Learning the surface of FliL with a nanobody

The surface this nanobody covers on the flagellar protein FliL spans one face of a helix, neighbouring strands and a loop, and it mixes hydrophobic and polar side chains.

The target sequence: MTGASQQALAGGGGGGGGDSAYQYVEMNPIMLPIIDNNGVNQVVNLIIALEVENGALAQKAVALQPKLTDAFIQDMYGALNKQAARHGGVLPLQSIKKRLLKVSNTILADEEHSVHDVLLQFVDQRRI

The starting nanobody: EVQLVESGGGLVQAGGSLRLSCVASGITVRTSLLAWYRQPPGNERDWVATIFSVLTFYADSVKGRFTVSRDNAKNTLYLQMNSLEPEDTATYYCWDVQNQIWGQGTLVTVSS

Predicted starting complex, target first:
Amino acid sequence: MTGASQQALAGGGGGGGGDSAYQYVEMNPIMLPIIDNNGVNQVVNLIIALEVENGALAQKAVALQPKLTDAFIQDMYGALNKQAARHGGVLPLQSIKKRLLKVSNTILADEEHSVHDVLLQFVDQRRI
Amino acid sequence: EVQLVESGGGLVQAGGSLRLSCVASGITVRTSLLAWYRQPPGNERDWVATIFSVLTFYADSVKGRFTVSRDNAKNTLYLQMNSLEPEDTATYYCWDVQNQIWGQGTLVTVSS
Repeated sequence: MTGASQQALAGGGGGGGGDSAYQYVEMNPIMLPIIDNNGVNQVVNLIIALEVENGALAQKAVALQPKLTDAFIQDMYGALNKQAARHGGVLPLQSIKKRLLKVSNTILADEEHSVHDVLLQFVDQRRI
Repeated sequence: EVQLVESGGGLVQAGGSLRLSCVASGITVRTSLLAWYRQPPGNERDWVATIFSVLTFYADSVKGRFTVSRDNAKNTLYLQMNSLEPEDTATYYCWDVQNQIWGQGTLVTVSS
């Protein structure tokens, strides 16, 4: 038996109150440089998917991929530049998810539909 | 094959301005993590500026005087250098951080 992600790709049609299953939109990879006095010392790569309420919002997310990606990078860089110490290099993944969800909905949500969740599919940290 | 070609260097008086260009091929500058470095005569390369997405970063020594930018249609990275000082004399390089590819460099000489 394969995981739930295969079943989660099934989409619902329009119409009726129960017409939508969640749709999943894999975003372009997100690259976050970590900068010190000598330039980039580390690159963090994230692969995420948006869990959206219906197909129309999924199409909007695909159409706005560049805008979404730029907004994610800008928000995440601000968060990672906080003066708080990093313990052992562990990324605050739940805070990252919450921030990405907020940014996604700022751009995508409307009166009827929103992004339900942001799924972190892959996280990599590369020293330069 | 990734290639980076710098141009726009030359001799300029202190207090003057100069704009450097770095034409890229084999990558898309809009989505690339790109940087400017400089190597003063007889010294090691120093970081100058980095651009990625909507973000720009600058070394303290150039903040407020230098601006990194790009033209996505021309696939070109720029460094606008204002209020130049003799200490800015160096060979300037663009660098593709991910692929670790350097350009050939362009010499900037700032006379007092």

Residues are numbered sequentially along each chain, not by an antibody scheme. Each candidate edits the parent sequence, meaning the best design so far. All structures and outcomes here come from computation, with no laboratory measurement behind them.

Do Arg30→Ile and Phe57→Arg together weaken or strengthen the binder's modelled grip?

Prediction: They strengthen it. In CDR2, Arg57 lies against target Ile35 and Tyr77, as the phenylalanine does, and adds a hydrogen bond to Tyr77. Binder Thr50 and Leu55 also gain packing, while position 30 makes no consistent contact either way. Arginine's long stem and polar tip plausibly suit this spot, but neither edit is tested alone. Both carry forward.

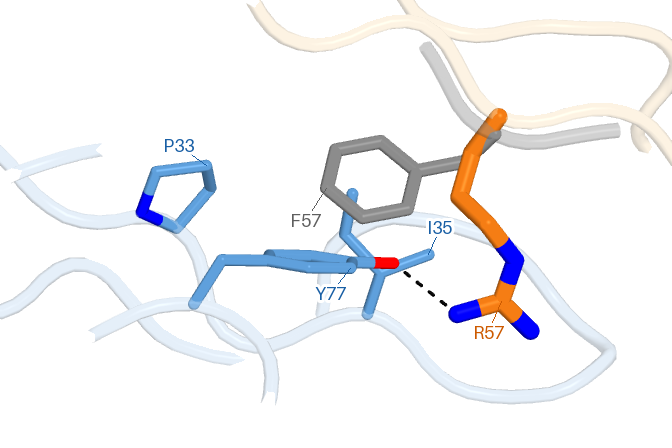
Phe57→Arg, with the old side chain gray, the new one orange, and target Pro33, Ile35 and Tyr77 blue. Dashes in these pictures mark polar contacts in a single prediction; the text counts only contacts that most of the models share.

Can I order Phe52→Leu with Leu55→Thr without expecting to lose binding?

Prediction: No, binding likely drops sharply. In the parent sequence, these CDR2 residues together cover target Met31, Pro33, Ile73 and Tyr77. The candidate cannot be placed reliably on FliL, so thinner hydrophobic coverage is only a possible explanation.

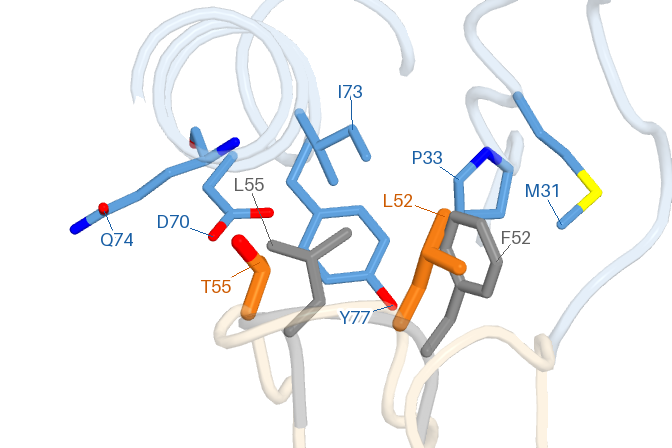
Phe52→Leu and Leu55→Thr near target Met31, Pro33, Ile73 and Tyr77.

True or false: Phe52→Val makes the nanobody a weaker predicted binder?

Prediction: False, it becomes a stronger one. Valine gives up target Met31 but keeps Pro33 and Ile73. Binder Leu33 moves from target Val40 to Val43, binder Tyr37 switches its hydrogen bond from the target backbone at Asn38 to Val40, and binder Gln98 gains one to target Asn45. The smaller side chain may let the interface settle better. Val52 joins the parent sequence.

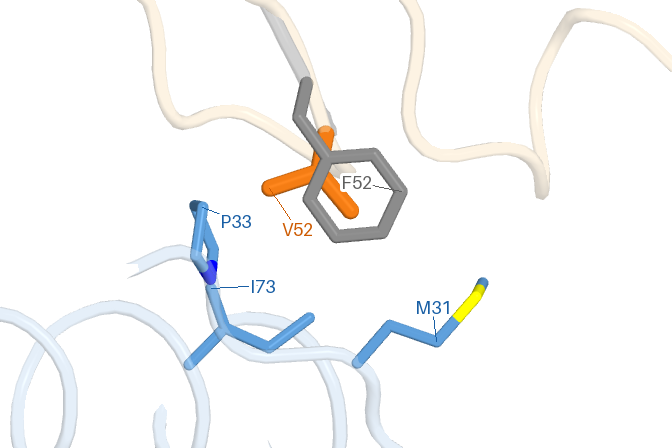
Phe52→Val beside target Met31, Pro33 and Ile73.

Does Ser53→Lys loosen or tighten the predicted grip?

Prediction: It loosens it greatly. Binder Ser53 hydrogen-bonds to target Asp70 and rests against Ile73. Lysine could in principle pair with the aspartate, but no dependable pose emerges. Losing serine's short-range bond may be the cost.

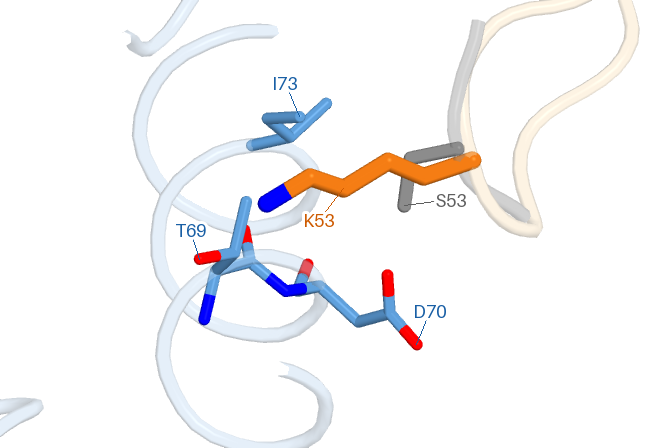
Ser53→Lys, overlaid on the parent's pose, with target Thr69, Asp70 and Ile73.

Can I make Ser53→Phe and Leu55→Tyr and expect to keep binding?

Prediction: No, binding likely falls steeply. Two aromatic rings replace the serine bonded to target Asp70 and the leucine against target Pro33, Ile73 and Tyr77. They may crowd the helix, though the modelled complex is too uncertain to show this.

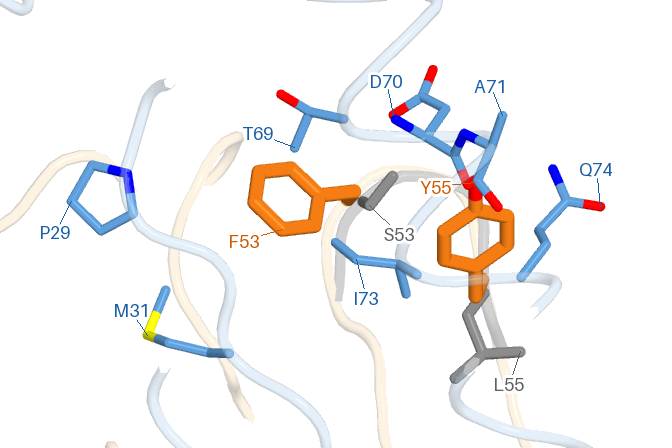
Ser53→Phe and Leu55→Tyr, overlaid on the parent's pose, near target Asp70, Ile73 and Gln74.

True or false: Thr31→Arg with Leu33→Ile weakens computed binding?

Prediction: True, it becomes much weaker. In CDR1, position 31 only grazes target Met31 before and after, while Ile33 keeps target Pro33 and Val43 and adds Met31. These contacts do not explain the loss.

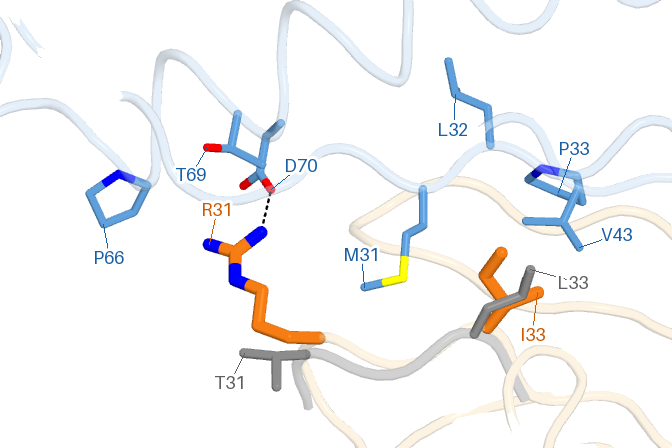
Thr31→Arg and Leu33→Ile near target Met31, Pro33 and Val43.

Would Val54→Ser weaken or strengthen the modelled hold on FliL?

Prediction: It strengthens it. Valine simply sits against target Asp70 and Gln74, whereas serine hydrogen-bonds with both, through side chain and backbone. A small hydroxyl group seems a better partner for this polar part of the helix. Ser54 joins the parent sequence.

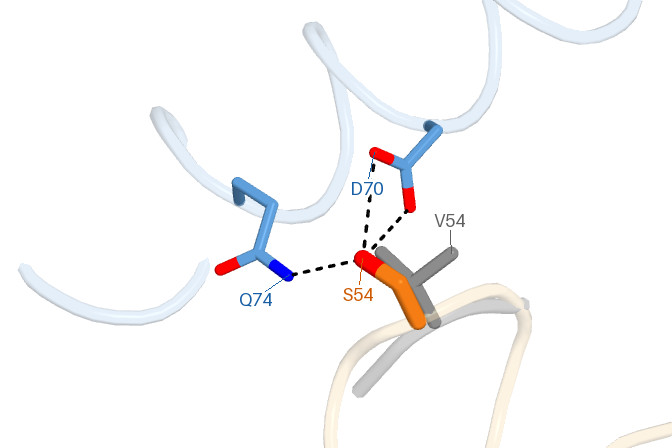
Val54→Ser beside target Asp70 and Gln74.

Can I order Val52→Phe with Ser54→Pro without a predicted loss of binding?

Prediction: No, binding likely drops a long way. Phe52 regains target Met31 but leaves Ile73, and binder Leu33 and Tyr37 return to their earlier partners. Pro54 touches target Asp70, Ile73 and Gln74 but has neither a hydroxyl nor a backbone NH. The hydrogen bonds from binder positions 53 and 54 disappear. Both edits may contribute.

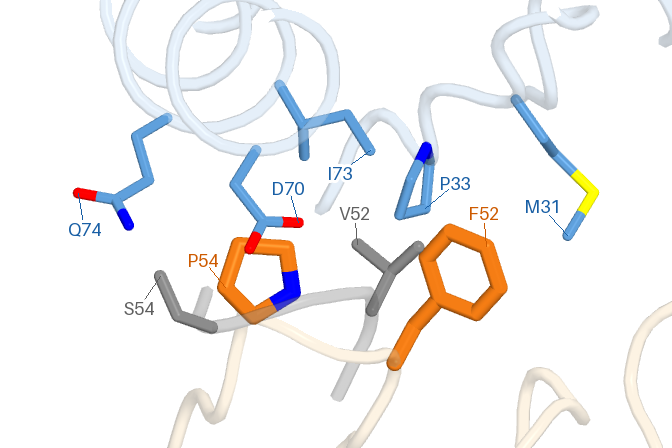
Val52→Phe and Ser54→Pro with target Met31, Pro33, Asp70, Ile73 and Gln74.

True or false: Leu55→Ile gives a weaker predicted binder?

Prediction: True, it becomes weaker. Both isomers contact target Ile73, Gln74 and Tyr77, while binder Ser53 shifts its packing from target Asp70 to Ile73. Branching nearer the backbone may nudge the loop into a poorer fit.

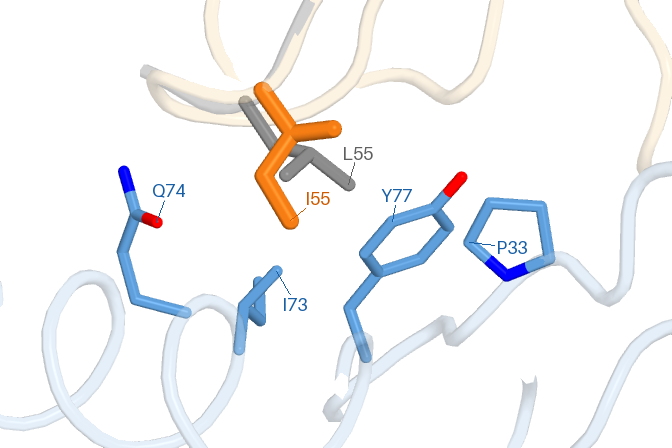
Leu55→Ile among target Pro33, Ile73, Gln74 and Tyr77.

Does Ser32→Ala weaken or strengthen the computed grip?

Prediction: Neither, the grip is essentially unchanged. Either residue merely brushes target Met31, which suggests that the hydroxyl matters little at the interface. The parent sequence keeps serine.

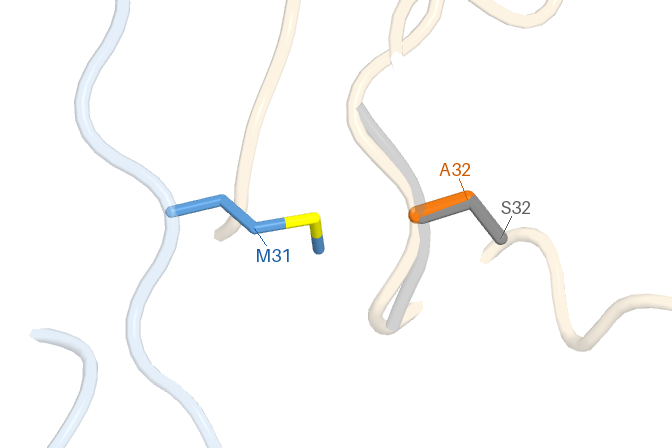
Ser32→Ala near target Met31.

Can I introduce Leu55→Asp and expect binding to hold?

Prediction: No, binding likely falls sharply. Aspartate keeps target Ile73 but loses Gln74 and Tyr77, and binder Arg57 loses its hydrogen bond to Tyr77. A short, charged side chain is probably a poor cover for this largely hydrophobic patch.

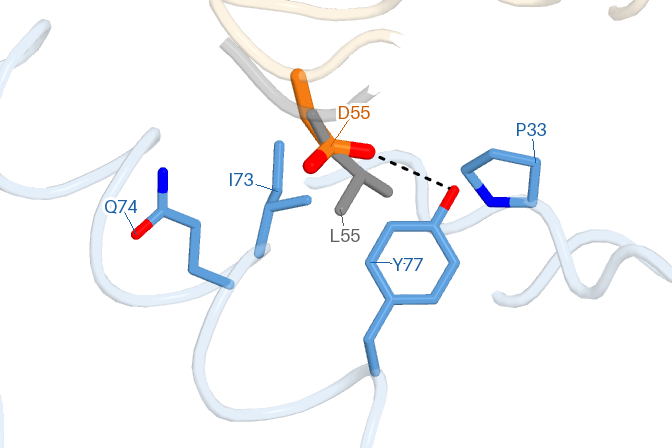
Leu55→Asp with target Pro33, Ile73, Gln74 and Tyr77.

True or false: Leu33→Ile with Trp95→Phe lowers predicted affinity?

Prediction: True, the candidate binds more weakly. Ile33 again adds target Met31, while in CDR3 the smaller Phe95 hardly reaches target Ile128, which tryptophan lies against. That lost packing may matter, but this pair cannot separate the two effects.

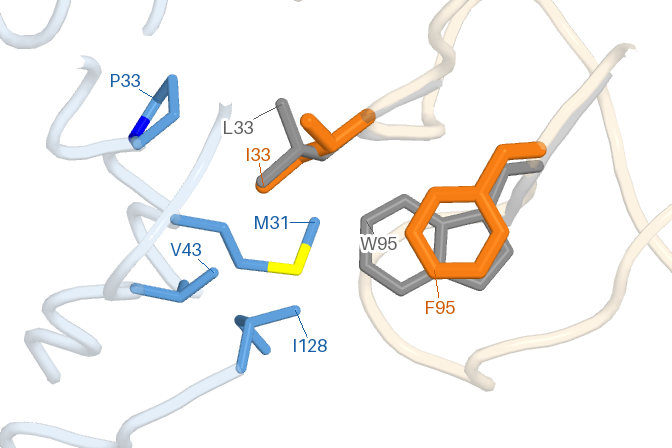
Leu33→Ile and Trp95→Phe with target Met31, Pro33, Val43 and Ile128.

Does Leu33→Ile alone loosen or tighten the modelled grip?

Prediction: It loosens it. Isoleucine keeps target Pro33 and Val43 and adds Met31, so leucine's shape seems to matter more than an extra contact. This edit could account for the loss seen alongside Trp95→Phe. The larger loss alongside Thr31→Arg hints at an added cost from arginine, although that candidate has a different parent sequence.

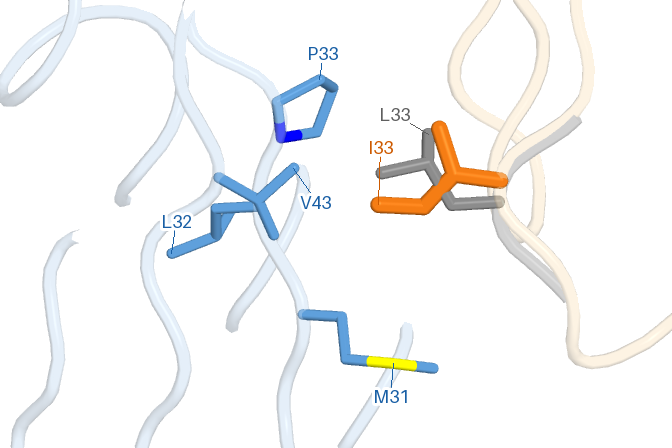
Leu33→Ile beside target Met31, Leu32, Pro33 and Val43.

Can I order Leu55→Tyr without worrying about predicted binding?

Prediction: No, binding likely drops heavily. Tyrosine meets the same target residues as leucine, Ile73, Gln74 and Tyr77, so the contacts alone give no reason. Its larger, rigid ring may fit the helix poorly.

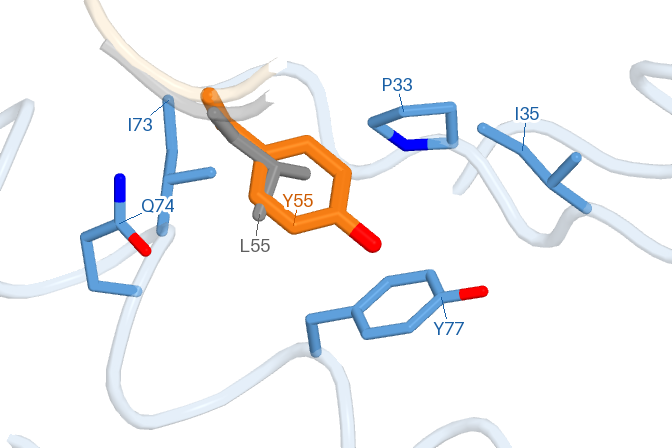
Leu55→Tyr among target Pro33, Ile35, Ile73, Gln74 and Tyr77.

True or false: Thr50→Phe with Ser53→Arg makes a weaker binder in the model?

Prediction: True, it becomes weaker. Phe50 keeps target Ile35 and Val40 and adds Pro33 and Tyr77, but binder Trp47, Val52 and Arg57 each lose some packing. Arg53 lies against target Ile73 and lacks serine's bond to Asp70. The cost could come from that missing bond, from the ring displacing its neighbours, or from both.

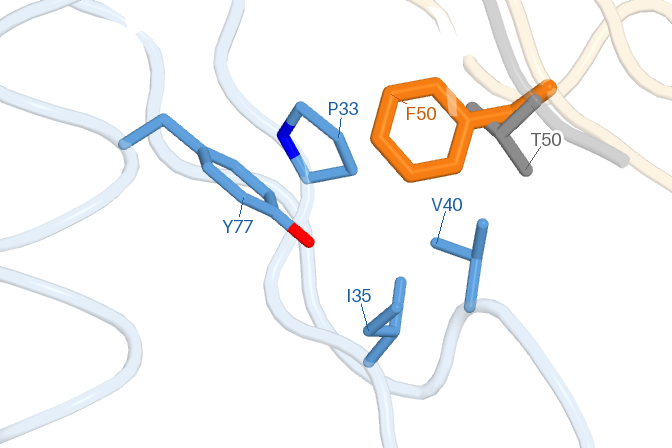
Thr50→Phe with target Pro33, Ile35, Val40 and Tyr77.

Do Leu33→Phe and Ser53→Arg weaken or strengthen the expected grip?

Prediction: They weaken it greatly. Bulkier residues replace the leucine against target Pro33 and Val43 and the serine bonded to target Asp70. With no trustworthy pose, the new contacts are unknown, and neither edit can be singled out.

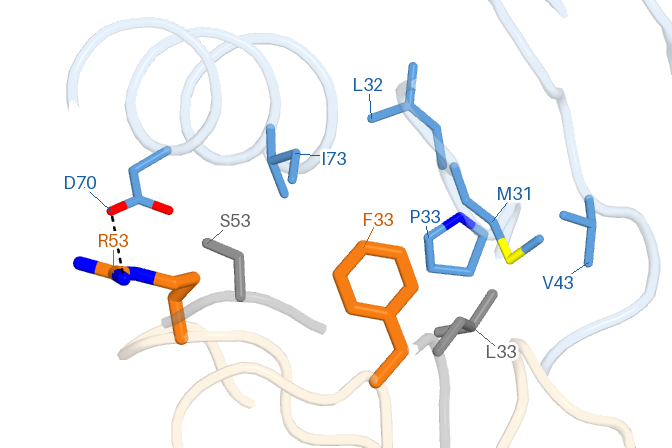
Leu33→Phe and Ser53→Arg near target Pro33, Val43, Asp70 and Ile73.

The best design overall carries Arg30→Ile, Phe52→Val, Val54→Ser and Phe57→Arg. It is predicted to bind far better than the starting nanobody, and its interface is modelled with confidence.

Its sequence: EVQLVESGGGLVQAGGSLRLSCVASGITVITSLLAWYRQPPGNERDWVATIVSSLTRYADSVKGRFTVSRDNAKNTLYLQMNSLEPEDTATYYCWDVQNQIWGQGTLVTVSS

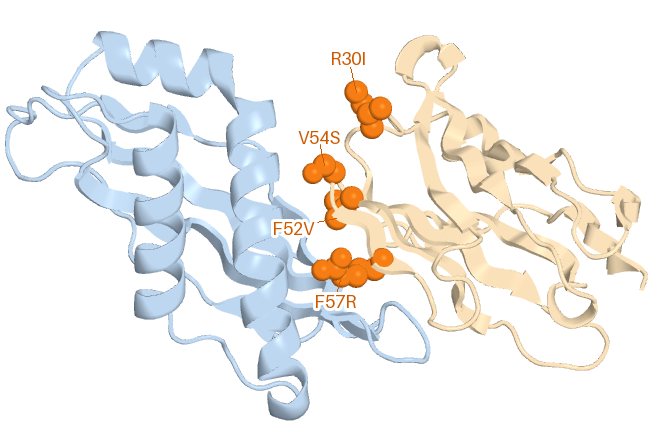
The final complex, with FliL pale blue, the nanobody pale orange and the side chains that differ from the start as orange spheres.

So what does FliL want from a binder? The predictions favor a CDR2 that matches the helix and the strands beside it. That means a compact hydrophobic valine at 52 against target Pro33 and Ile73, and small hydrogen-bonding serines at 53 and 54 for target Asp70, with Ser54 also reaching Gln74. They favor leucine at 55 across target Ile73, Gln74 and Tyr77. Arginine at 57 both packs and hydrogen-bonds at target Tyr77, although its support comes from a paired edit.

Around this core, the predictions favor leucine at binder position 33 against target Pro33 and Val43. The best design also retains binder Tyr37, Trp47 and Thr50 along the target stretch from Ile35 to Val40, binder Trp95 and Val97 on target Ile128, and binder Gln98 bonded to target Asn45 and Arg126.

The changes to avoid, by these predictions, are isoleucine at 33, lysine at 53, a return to phenylalanine at 52 or valine at 54, and isoleucine, aspartate or tyrosine at 55. Other large residues at 53 and proline at 54 are also suspect, though they appear only in pairs. On this surface, suitable shape and well-placed hydrogen bonds seem to matter more than touching additional residues.